The target is Type II secretion system protein GspI C-terminal domain-containing protein.

Target sequence: MGVLLVVLLQVLTTALRAQETSLDHIQALLVAEKVLQENCGAQTLAAATYQGRDGRFDYLVRVSPQFEVSNPHINQLVRCSLIQVTVSWRQRNQAKSLALQTIRTAVEKKS

Starting nanobody binder, numbered sequentially along the chain: QVQLVESGGGLVQPGRSLRLSCAASGYSVRDYAQAWYRQAPGKQRELVASILTLGRTDYADSVKGRFTISRDNGKNTVYLQMNSLKPEDTAVYYCNVNGDDYWGQGTQVTVSS

Modelled complex:
Amino acid sequence: MGVLLVVLLQVLTTALRAQETSLDHIQALLVAEKVLQENCGAQTLAAATYQGRDGRFDYLVRVSPQFEVSNPHINQLVRCSLIQVTVSWRQRNQAKSLALQTIRTAVEKKS
Amino acid sequence: QVQLVESGGGLVQPGRSLRLSCAASGYSVRDYAQAWYRQAPGKQRELVASILTLGRTDYADSVKGRFTISRDNGKNTVYLQMNSLKPEDTAVYYCNVNGDDYWGQGTQVTVSS
Repeated sequence: MGVLLVVLLQVLTTALRAQETSLDHIQALLVAEKVLQENCGAQTLAAATYQGRDGRFDYLVRVSPQFEVSNPHINQLVRCSLIQVTVSWRQRNQAKSLALQTIRTAVEKKS
Repeated sequence: QVQLVESGGGLVQPGRSLRLSCAASGYSVRDYAQAWYRQAPGKQRELVASILTLGRTDYADSVKGRFTISRDNGKNTVYLQMNSLKPEDTAVYYCNVNGDDYWGQGTQVTVSS
């Protein structure tokens, strides 16, 4: 009785912990998507950093220009930038984070 | 390739201090959560201190006020300052990034008279 009960409780605890981990990762991904949507208004995609908190999630967004191409005949600049989003949080007694990267291109009119 | 190398462990008398270092390579410590864990013989590994990407820290109740986690983004290194050491702090200390993802090899801390 006692040994079997301890084993069953251990299995149940492990399963509940796995579900909590999956839900936290889904929440973190939703925060990253929300932060991307709210902060994707950088028209030039110039170098920038955005940071803040959404509940128990900390987020950091970094925009890093990779290359630029200008067309002086029409005063346009095409900028390709890497956007890195990191979200961090605590789950039980673990510090967790996830990172997403994407590339975006923007056309900027100089004058 | 991610690598974590702990150092700074040793044998010390109760009430003394040690500073553990975790040199990271293959990633920037600025961009990820880091933590220190410890495991005493016959016990489960437990979280000691953590630091999130924006610098927020958290500590186990048994070490609050005595231990401080920090990092130096320029040296790509995470630290654990351990003051007022007690025999119950004796353990192998592990550096960790992203929770379960990557672990160092561990450094032994022994607090004994």

All structures and binding outcomes here come from computed models of the complex, not from measurements.

Binder Asn98, in CDR3, hydrogen-bonds to target Ser97 and rests against it. Is swapping asparagine 98 to glutamine likely to harm binding?

Result: Yes, likely very harmful, so the starting design remains the reference, the design to beat. The model finds no convincing bound arrangement. Glutamine keeps the amide, but its extra carbon may push that group out of position.

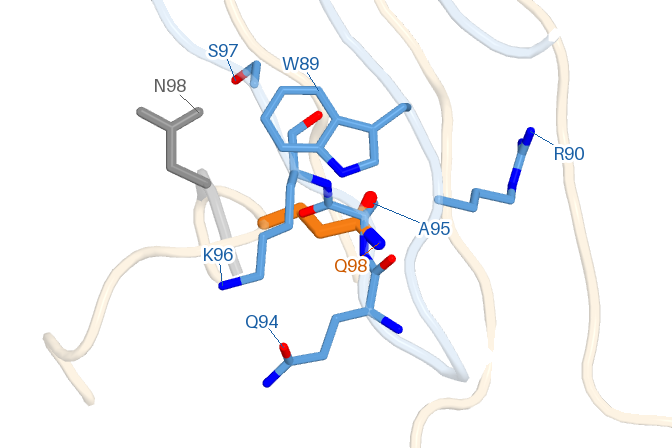
Asparagine 98 to glutamine, overlaid on the earlier pose near target Ala95 and Ser97, with the old side chain gray, the new one orange and target residues blue. In every panel, a dashed line is a polar contact in that particular model; the discussion ignores those that don't recur across predictions.

In CDR2, binder Leu52 lies against target Ser88, Trp89, Arg90 and Ala95, while binder Arg56 forms a salt bridge with target Asp58 and touches target Arg53. Should I expect leucine 52 to glutamate plus arginine 56 to tryptophan to leave binding intact, or change it?

Result: Expect a large change for the worse. The binder cannot be placed reliably. Burying a charge at position 52 could be costly, but the swaps cannot be judged separately.

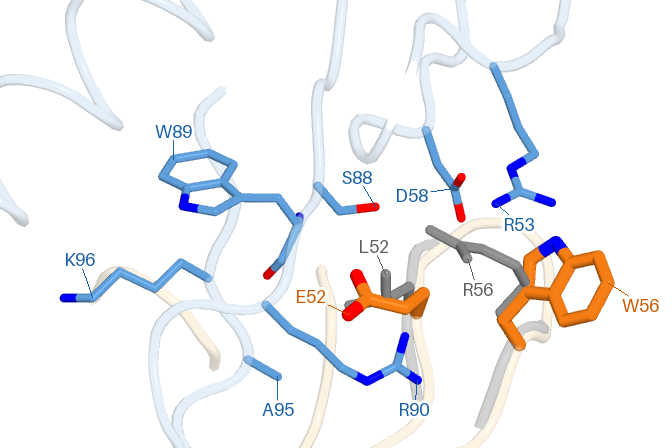
Leucine 52 to glutamate and arginine 56 to tryptophan, overlaid on the earlier pose near target Asp58, Trp89 and Arg90.

Binder Arg30, in CDR1, sits near another positive residue, target Arg62. Should the arginine 30 to isoleucine variant be considered a downgrade from the reference?

Result: No, it is predicted to be a lateral move, and it is not kept. Ile30 only grazes target Leu60 and Arg62, and binder Leu52 loses its packing against target Ala95. Any relief from charge repulsion seems small or offset.

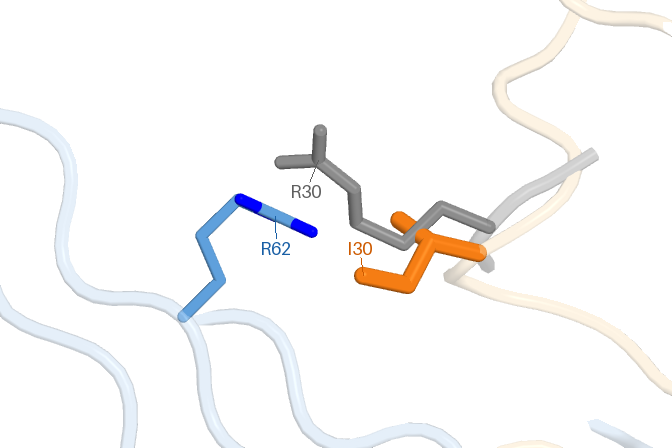
Arginine 30 to isoleucine, beside target Arg62.

Suppose asparagine 98 to histidine is introduced, replacing the binder amide that hydrogen-bonds to target Ser97. What happens to binding?

Result: It probably weakens sharply, and the new contacts are uncertain. Histidine can hydrogen-bond too, so, as with glutamine, size and geometry may matter more than polarity alone.

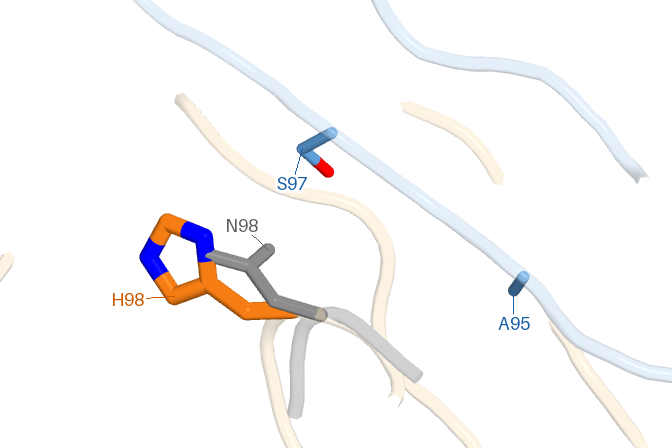
Asparagine 98 to histidine, with target Ala95 and Ser97.

Binder Thr53, in CDR2, sits against target Ser88 and makes both backbone and side-chain hydrogen bonds with it. Is threonine 53 to histidine something I'd regret ordering?

Result: Probably; predicted binding gets worse. No dependable complex emerges. The ring may fit this target strand less well than a side chain that branches close to the backbone.

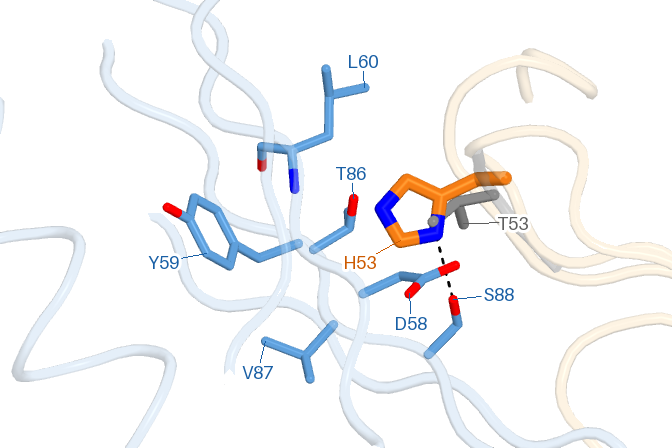
Threonine 53 to histidine, near target Asp58, Thr86 and Ser88.

Binder Gln34, in CDR1, just brushes target Ala95. Is binding better after glutamine 34 to histidine, or not?

Result: Better, yes, in the prediction, and this variant becomes the reference, carrying His34 forward. Histidine makes the same faint contact with target Ala95, which leaves the gain unexplained.

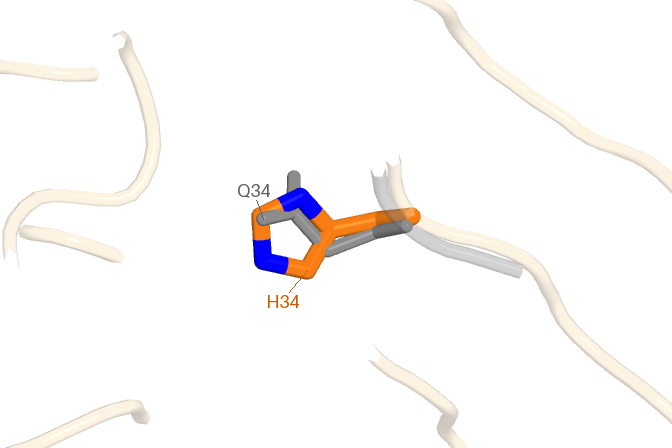
Glutamine 34 to histidine, with no target residue close enough to draw.

In this reference, binder Ser50 in CDR2 lightly touches target Arg90 and Ala95. Is serine 50 to proline likely to be harmful?

Result: Yes, likely severely so. The model cannot settle on a binding position. Proline removes a hydroxyl and a backbone hydrogen-bond donor, and may distort the strand leading into the CDR2 loop.

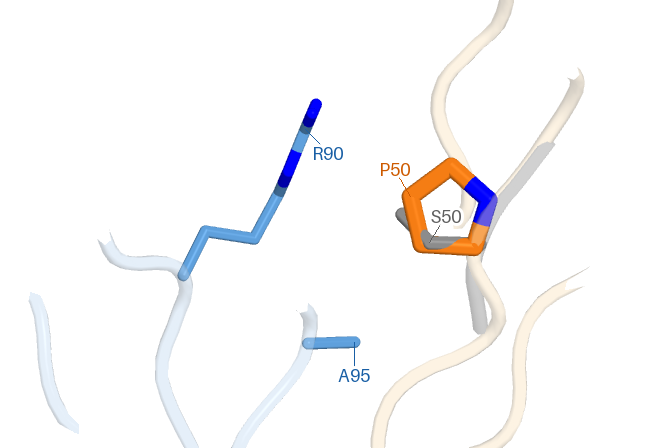
Serine 50 to proline, overlaid on the earlier pose beside target Arg90 and Ala95.

Binder Arg56 pairs with negative target Asp58 while lying against positive target Arg53. Should I expect arginine 56 to lysine to preserve binding, or change it?

Result: Expect it to change, much for the worse, with no trustworthy placement. Keeping the positive charge is apparently not enough, and the contacts do not explain so large a drop.

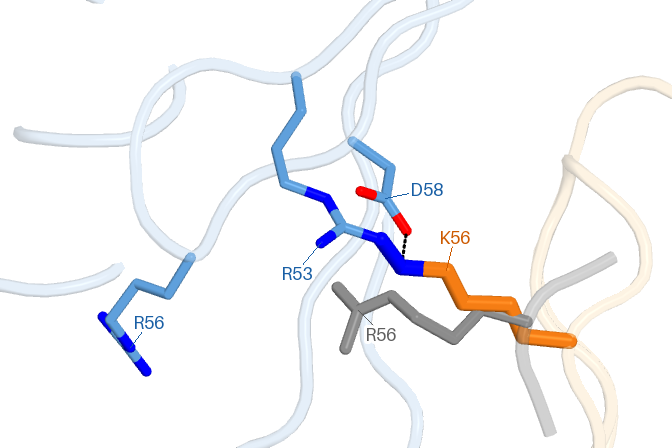
Binder arginine 56 to lysine, with the target's Arg53, Arg56 and Asp58.

In CDR1, binder Asp31 forms a salt bridge with target Arg62. Binder Ala33 nestles against target Ala95 and Lys96, with a backbone hydrogen bond to target Ser97. Is aspartate 31 to isoleucine plus alanine 33 to leucine a downgrade?

Result: Yes, a large predicted downgrade, and the bound geometry is unresolved. The missing charge, crowding by leucine, or both could be responsible.

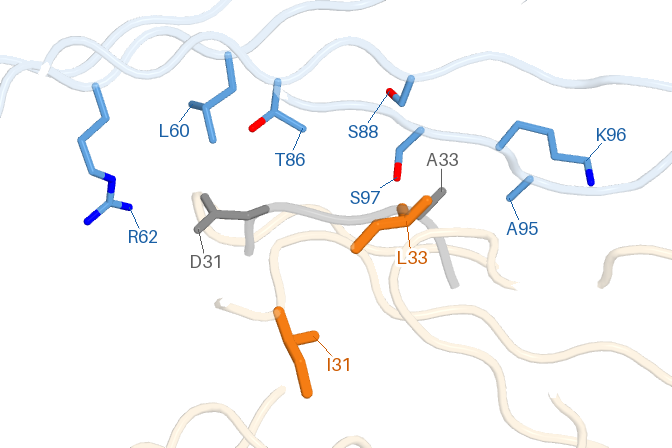
Aspartate 31 to isoleucine and alanine 33 to leucine, near target Arg62, Ala95, Lys96 and Ser97.

Binder Leu54, in CDR2, covers target Gln51, Gly52, Asp58 and Leu60, and binder Asn98 hydrogen-bonds to the backbone and side chain of target Ser97. Suppose leucine 54 to tyrosine and asparagine 98 to lysine are introduced together. What happens?

Result: Binding probably weakens greatly, with no reliable contacts to inspect. Lysine fits the pattern of larger residues faring poorly at position 98, though tyrosine may contribute.

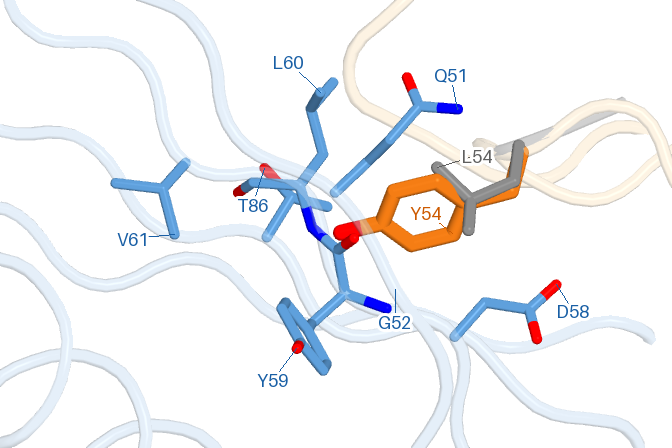
Leucine 54 to tyrosine, overlaid on the earlier pose near target Gln51, Asp58 and Leu60.

Binder Leu52 fills the space beside target Ser88, Trp89, Arg90 and Ala95. Would I regret ordering leucine 52 to phenylalanine?

Result: Probably; modelled binding gets worse. Phe52 touches the same residues, but packing is lost between binder Ala33 and target Lys96, and between binder Asp58 and target Arg90. The larger ring may wedge neighbouring surfaces apart.

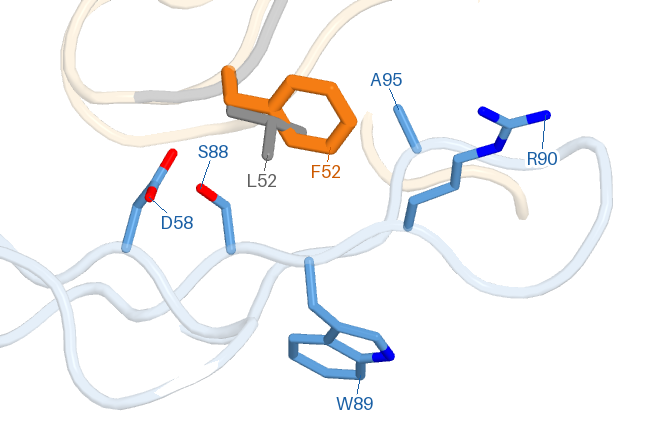
Leucine 52 to phenylalanine, with target Ser88, Trp89, Arg90 and Ala95.

Binder Leu54 rests on target Gln51, Gly52, Asp58 and Leu60. Is binding better after leucine 54 to histidine, or not?

Result: No, it is predicted to be worse. His54 still meets target Gln51 and Asp58 and adds a hydrogen bond to the latter, but no longer packs against target Gly52 or Leu60. The polar gain apparently does not repay the lost packing.

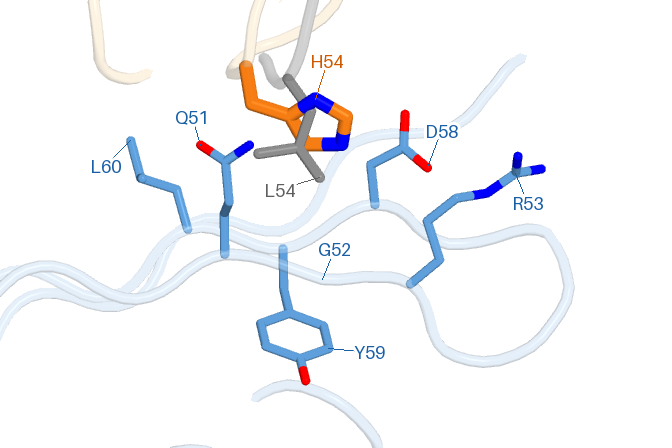
Leucine 54 to histidine, with target Gln51, Gly52, Asp58 and Leu60.

Binder Gly99, in CDR3, shares a backbone-to-backbone hydrogen bond with target Ala95. Is glycine 99 to tryptophan likely to hurt binding?

Result: Yes, likely a great deal. The binder's position becomes uncertain. Such a close backbone approach may depend on glycine's small size and flexibility.

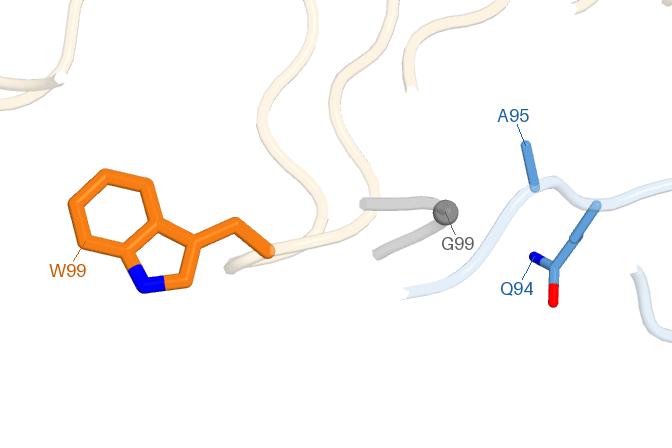
Glycine 99 to tryptophan, overlaid on the earlier pose beside target Gln94 and Ala95.

Salt bridges join binder Asp31 to target Arg62, and binder Asp58, in CDR2, to target Arg90. Should I expect aspartate 31 to glutamate plus aspartate 58 to serine to leave binding intact, or change it?

Result: Expect much weaker binding, without a well-defined complex. One swap lengthens an acid and the other removes one, so either could disrupt a pairing with a target arginine.

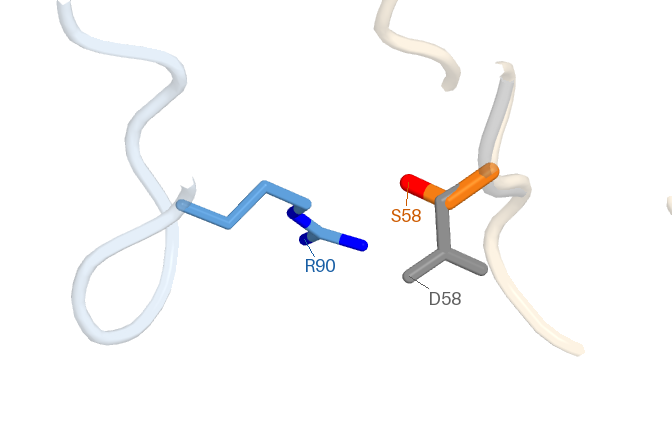
Binder aspartate 58 to serine, overlaid on the earlier pose beside target Arg90.

In CDR1, binder Tyr32 leans on target Ala99, and binder His34 skims target Ala95. Should tyrosine 32 to asparagine plus histidine 34 to methionine count as a downgrade?

Result: Yes, a steep one in the model. Asn32 only brushes target Ser97, and Met34 stays in marginal contact with target Ala95. Binder Leu54 also loses its packing against target Gly52, and binder Asn98 its bond to the backbone of target Ser97. Removing the tyrosine ring may loosen the interface, but the loss of His34 could matter too.

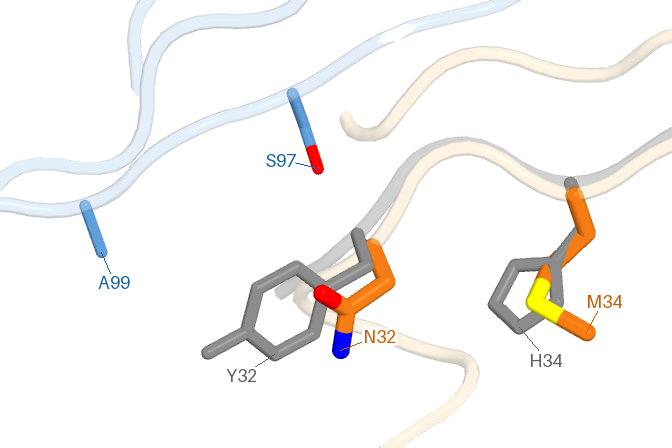
Tyrosine 32 to asparagine and histidine 34 to methionine, with target Ser97 and Ala99.

Binder Tyr32 contacts target Ala99, and binder Gly99 bonds to the backbone of target Ala95. Suppose tyrosine 32 to leucine accompanies glycine 99 to tryptophan. What happens to binding?

Result: It probably falls sharply, and no credible docking emerges. Trp99 is already very damaging alone in the predictions, so this says little about Leu32.

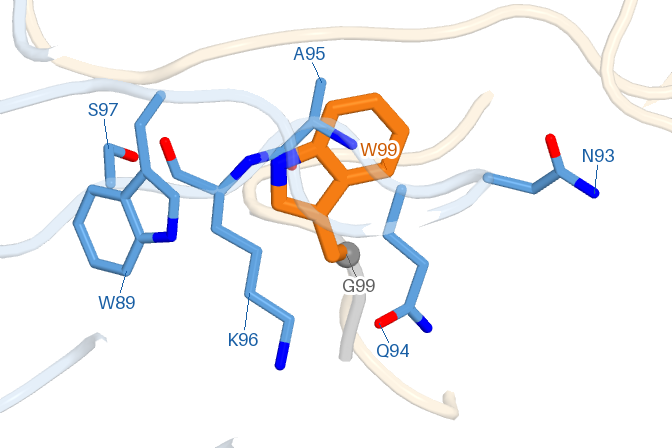
Glycine 99 to tryptophan, overlaid on the earlier pose near target Gln94, Ala95 and Lys96.

Binder Arg30 presses against target Arg62 despite their like charges, and binder Gly99 pairs with the backbone of target Ala95. Is arginine 30 to glutamate plus glycine 99 to threonine an order I'd regret?

Result: Probably; computed binding gets far worse, and the contacts cannot be trusted. Glutamate might attract target Arg62, making the loss of glycine the likelier cause, but neither swap is tested alone.

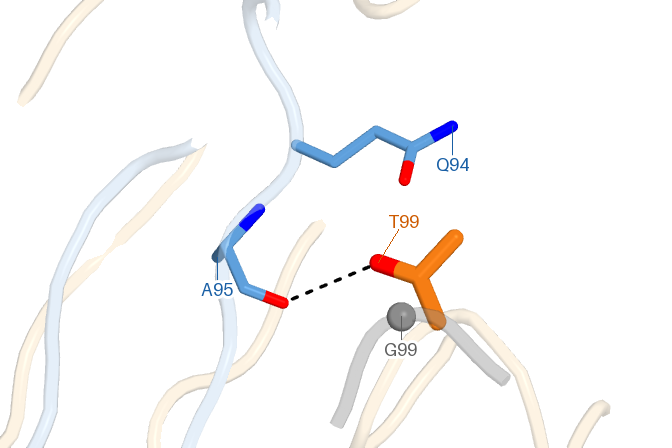
Glycine 99 to threonine, with target Gln94 and Ala95.

Binder Thr53 hydrogen-bonds to target Ser88, and binder Arg56 bridges to target Asp58 beside target Arg53. Is binding better after threonine 53 to isoleucine plus arginine 56 to glutamate, or not?

Result: Better, yes, as modelled, and both swaps join His34 in the reference. Ile53 keeps the backbone bond to target Ser88 and packs across target Asp58, Tyr59, Thr86, Val87 and Ser88. Glu56 makes a salt bridge and a backbone hydrogen bond with target Arg90, although it lies near negative target Asp58.

Elsewhere, binder Asp31 gains a hydrogen bond to target Gln84. Binder Tyr37 loses its bond to the backbone of target Asn93, and binder Leu54 and Asp58 stop packing against target Gly52 and Arg90, respectively. Broader packing and the new charge pair plausibly outweigh these losses, though neither swap can take sole credit.

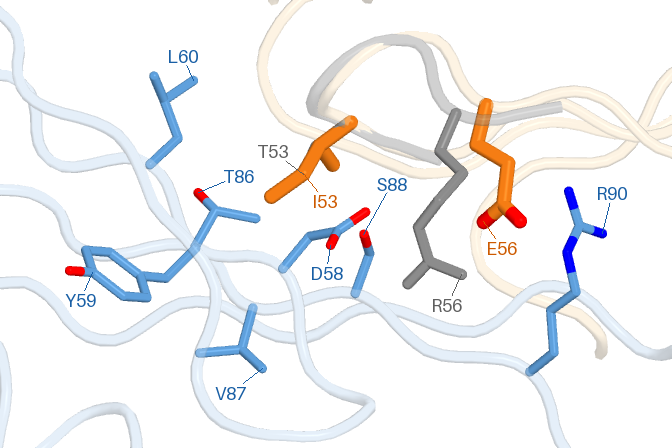
Threonine 53 to isoleucine and arginine 56 to glutamate, with target Asp58, Tyr59, Thr86, Ser88 and Arg90.

Binder Asp31 now has a salt bridge to target Arg62 and hydrogen bonds with target Gln84 and Thr86, while binder Ser50 hydrogen-bonds to target Arg90. Is aspartate 31 to threonine plus serine 50 to histidine likely to be harmful?

Result: Yes, likely very harmful, with no clear binding mode. Threonine cannot form the salt bridge and histidine may crowd target Arg90, so either could contribute.

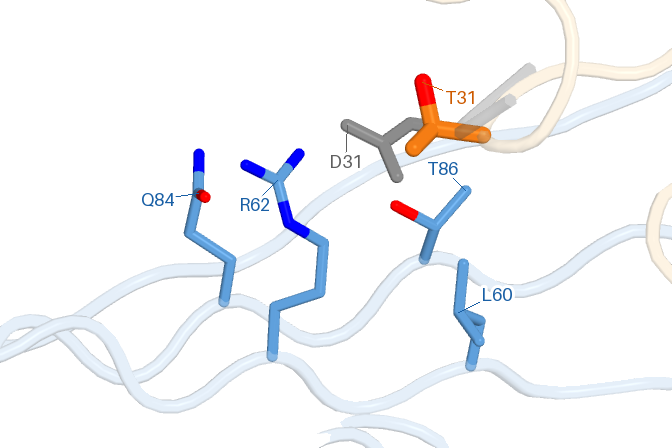
Aspartate 31 to threonine, with target Leu60, Arg62, Gln84 and Thr86.

The best design overall carries glutamine 34 to histidine, threonine 53 to isoleucine and arginine 56 to glutamate. It is predicted to bind far better than the start, with moderate confidence in its interface.

Final sequence: QVQLVESGGGLVQPGRSLRLSCAASGYSVRDYAHAWYRQAPGKQRELVASILILGETDYADSVKGRFTISRDNGKNTVYLQMNSLKPEDTAVYYCNVNGDDYWGQGTQVTVSS

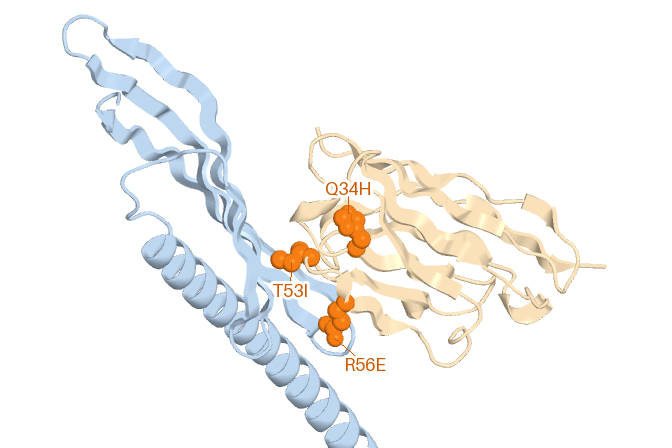
The whole final complex, with the target pale blue, the binder pale orange and the side chains that differ from the start as orange spheres.

Against this target's strands, the predictions favor aliphatic side chains in CDR2: binder Leu52 beside target Trp89, Ile53 across target Thr86 to Ser88, and Leu54 over target Gln51 and Asp58. They also favor acids facing the target's arginines, with binder Asp31 at target Arg62, and binder Glu56 and Asp58 at target Arg90. Ile53 and Glu56 are supported only as a pair, and the case for binder Asp31 and Asp58, like that for aromatic Tyr32 and small Ala33, rests on contacts and combined swaps.

Along target Ala95 to Ser97, the models prefer the short amide of binder Asn98 and the bare backbone of Gly99. They also favor a small, polar Ser50 in the binder and, for unclear reasons, His34, while position 30 tolerates isoleucine. The swaps they argue against are rings at binder positions 52 to 54, larger residues at 98 or 99, proline at 50 and lysine at 56.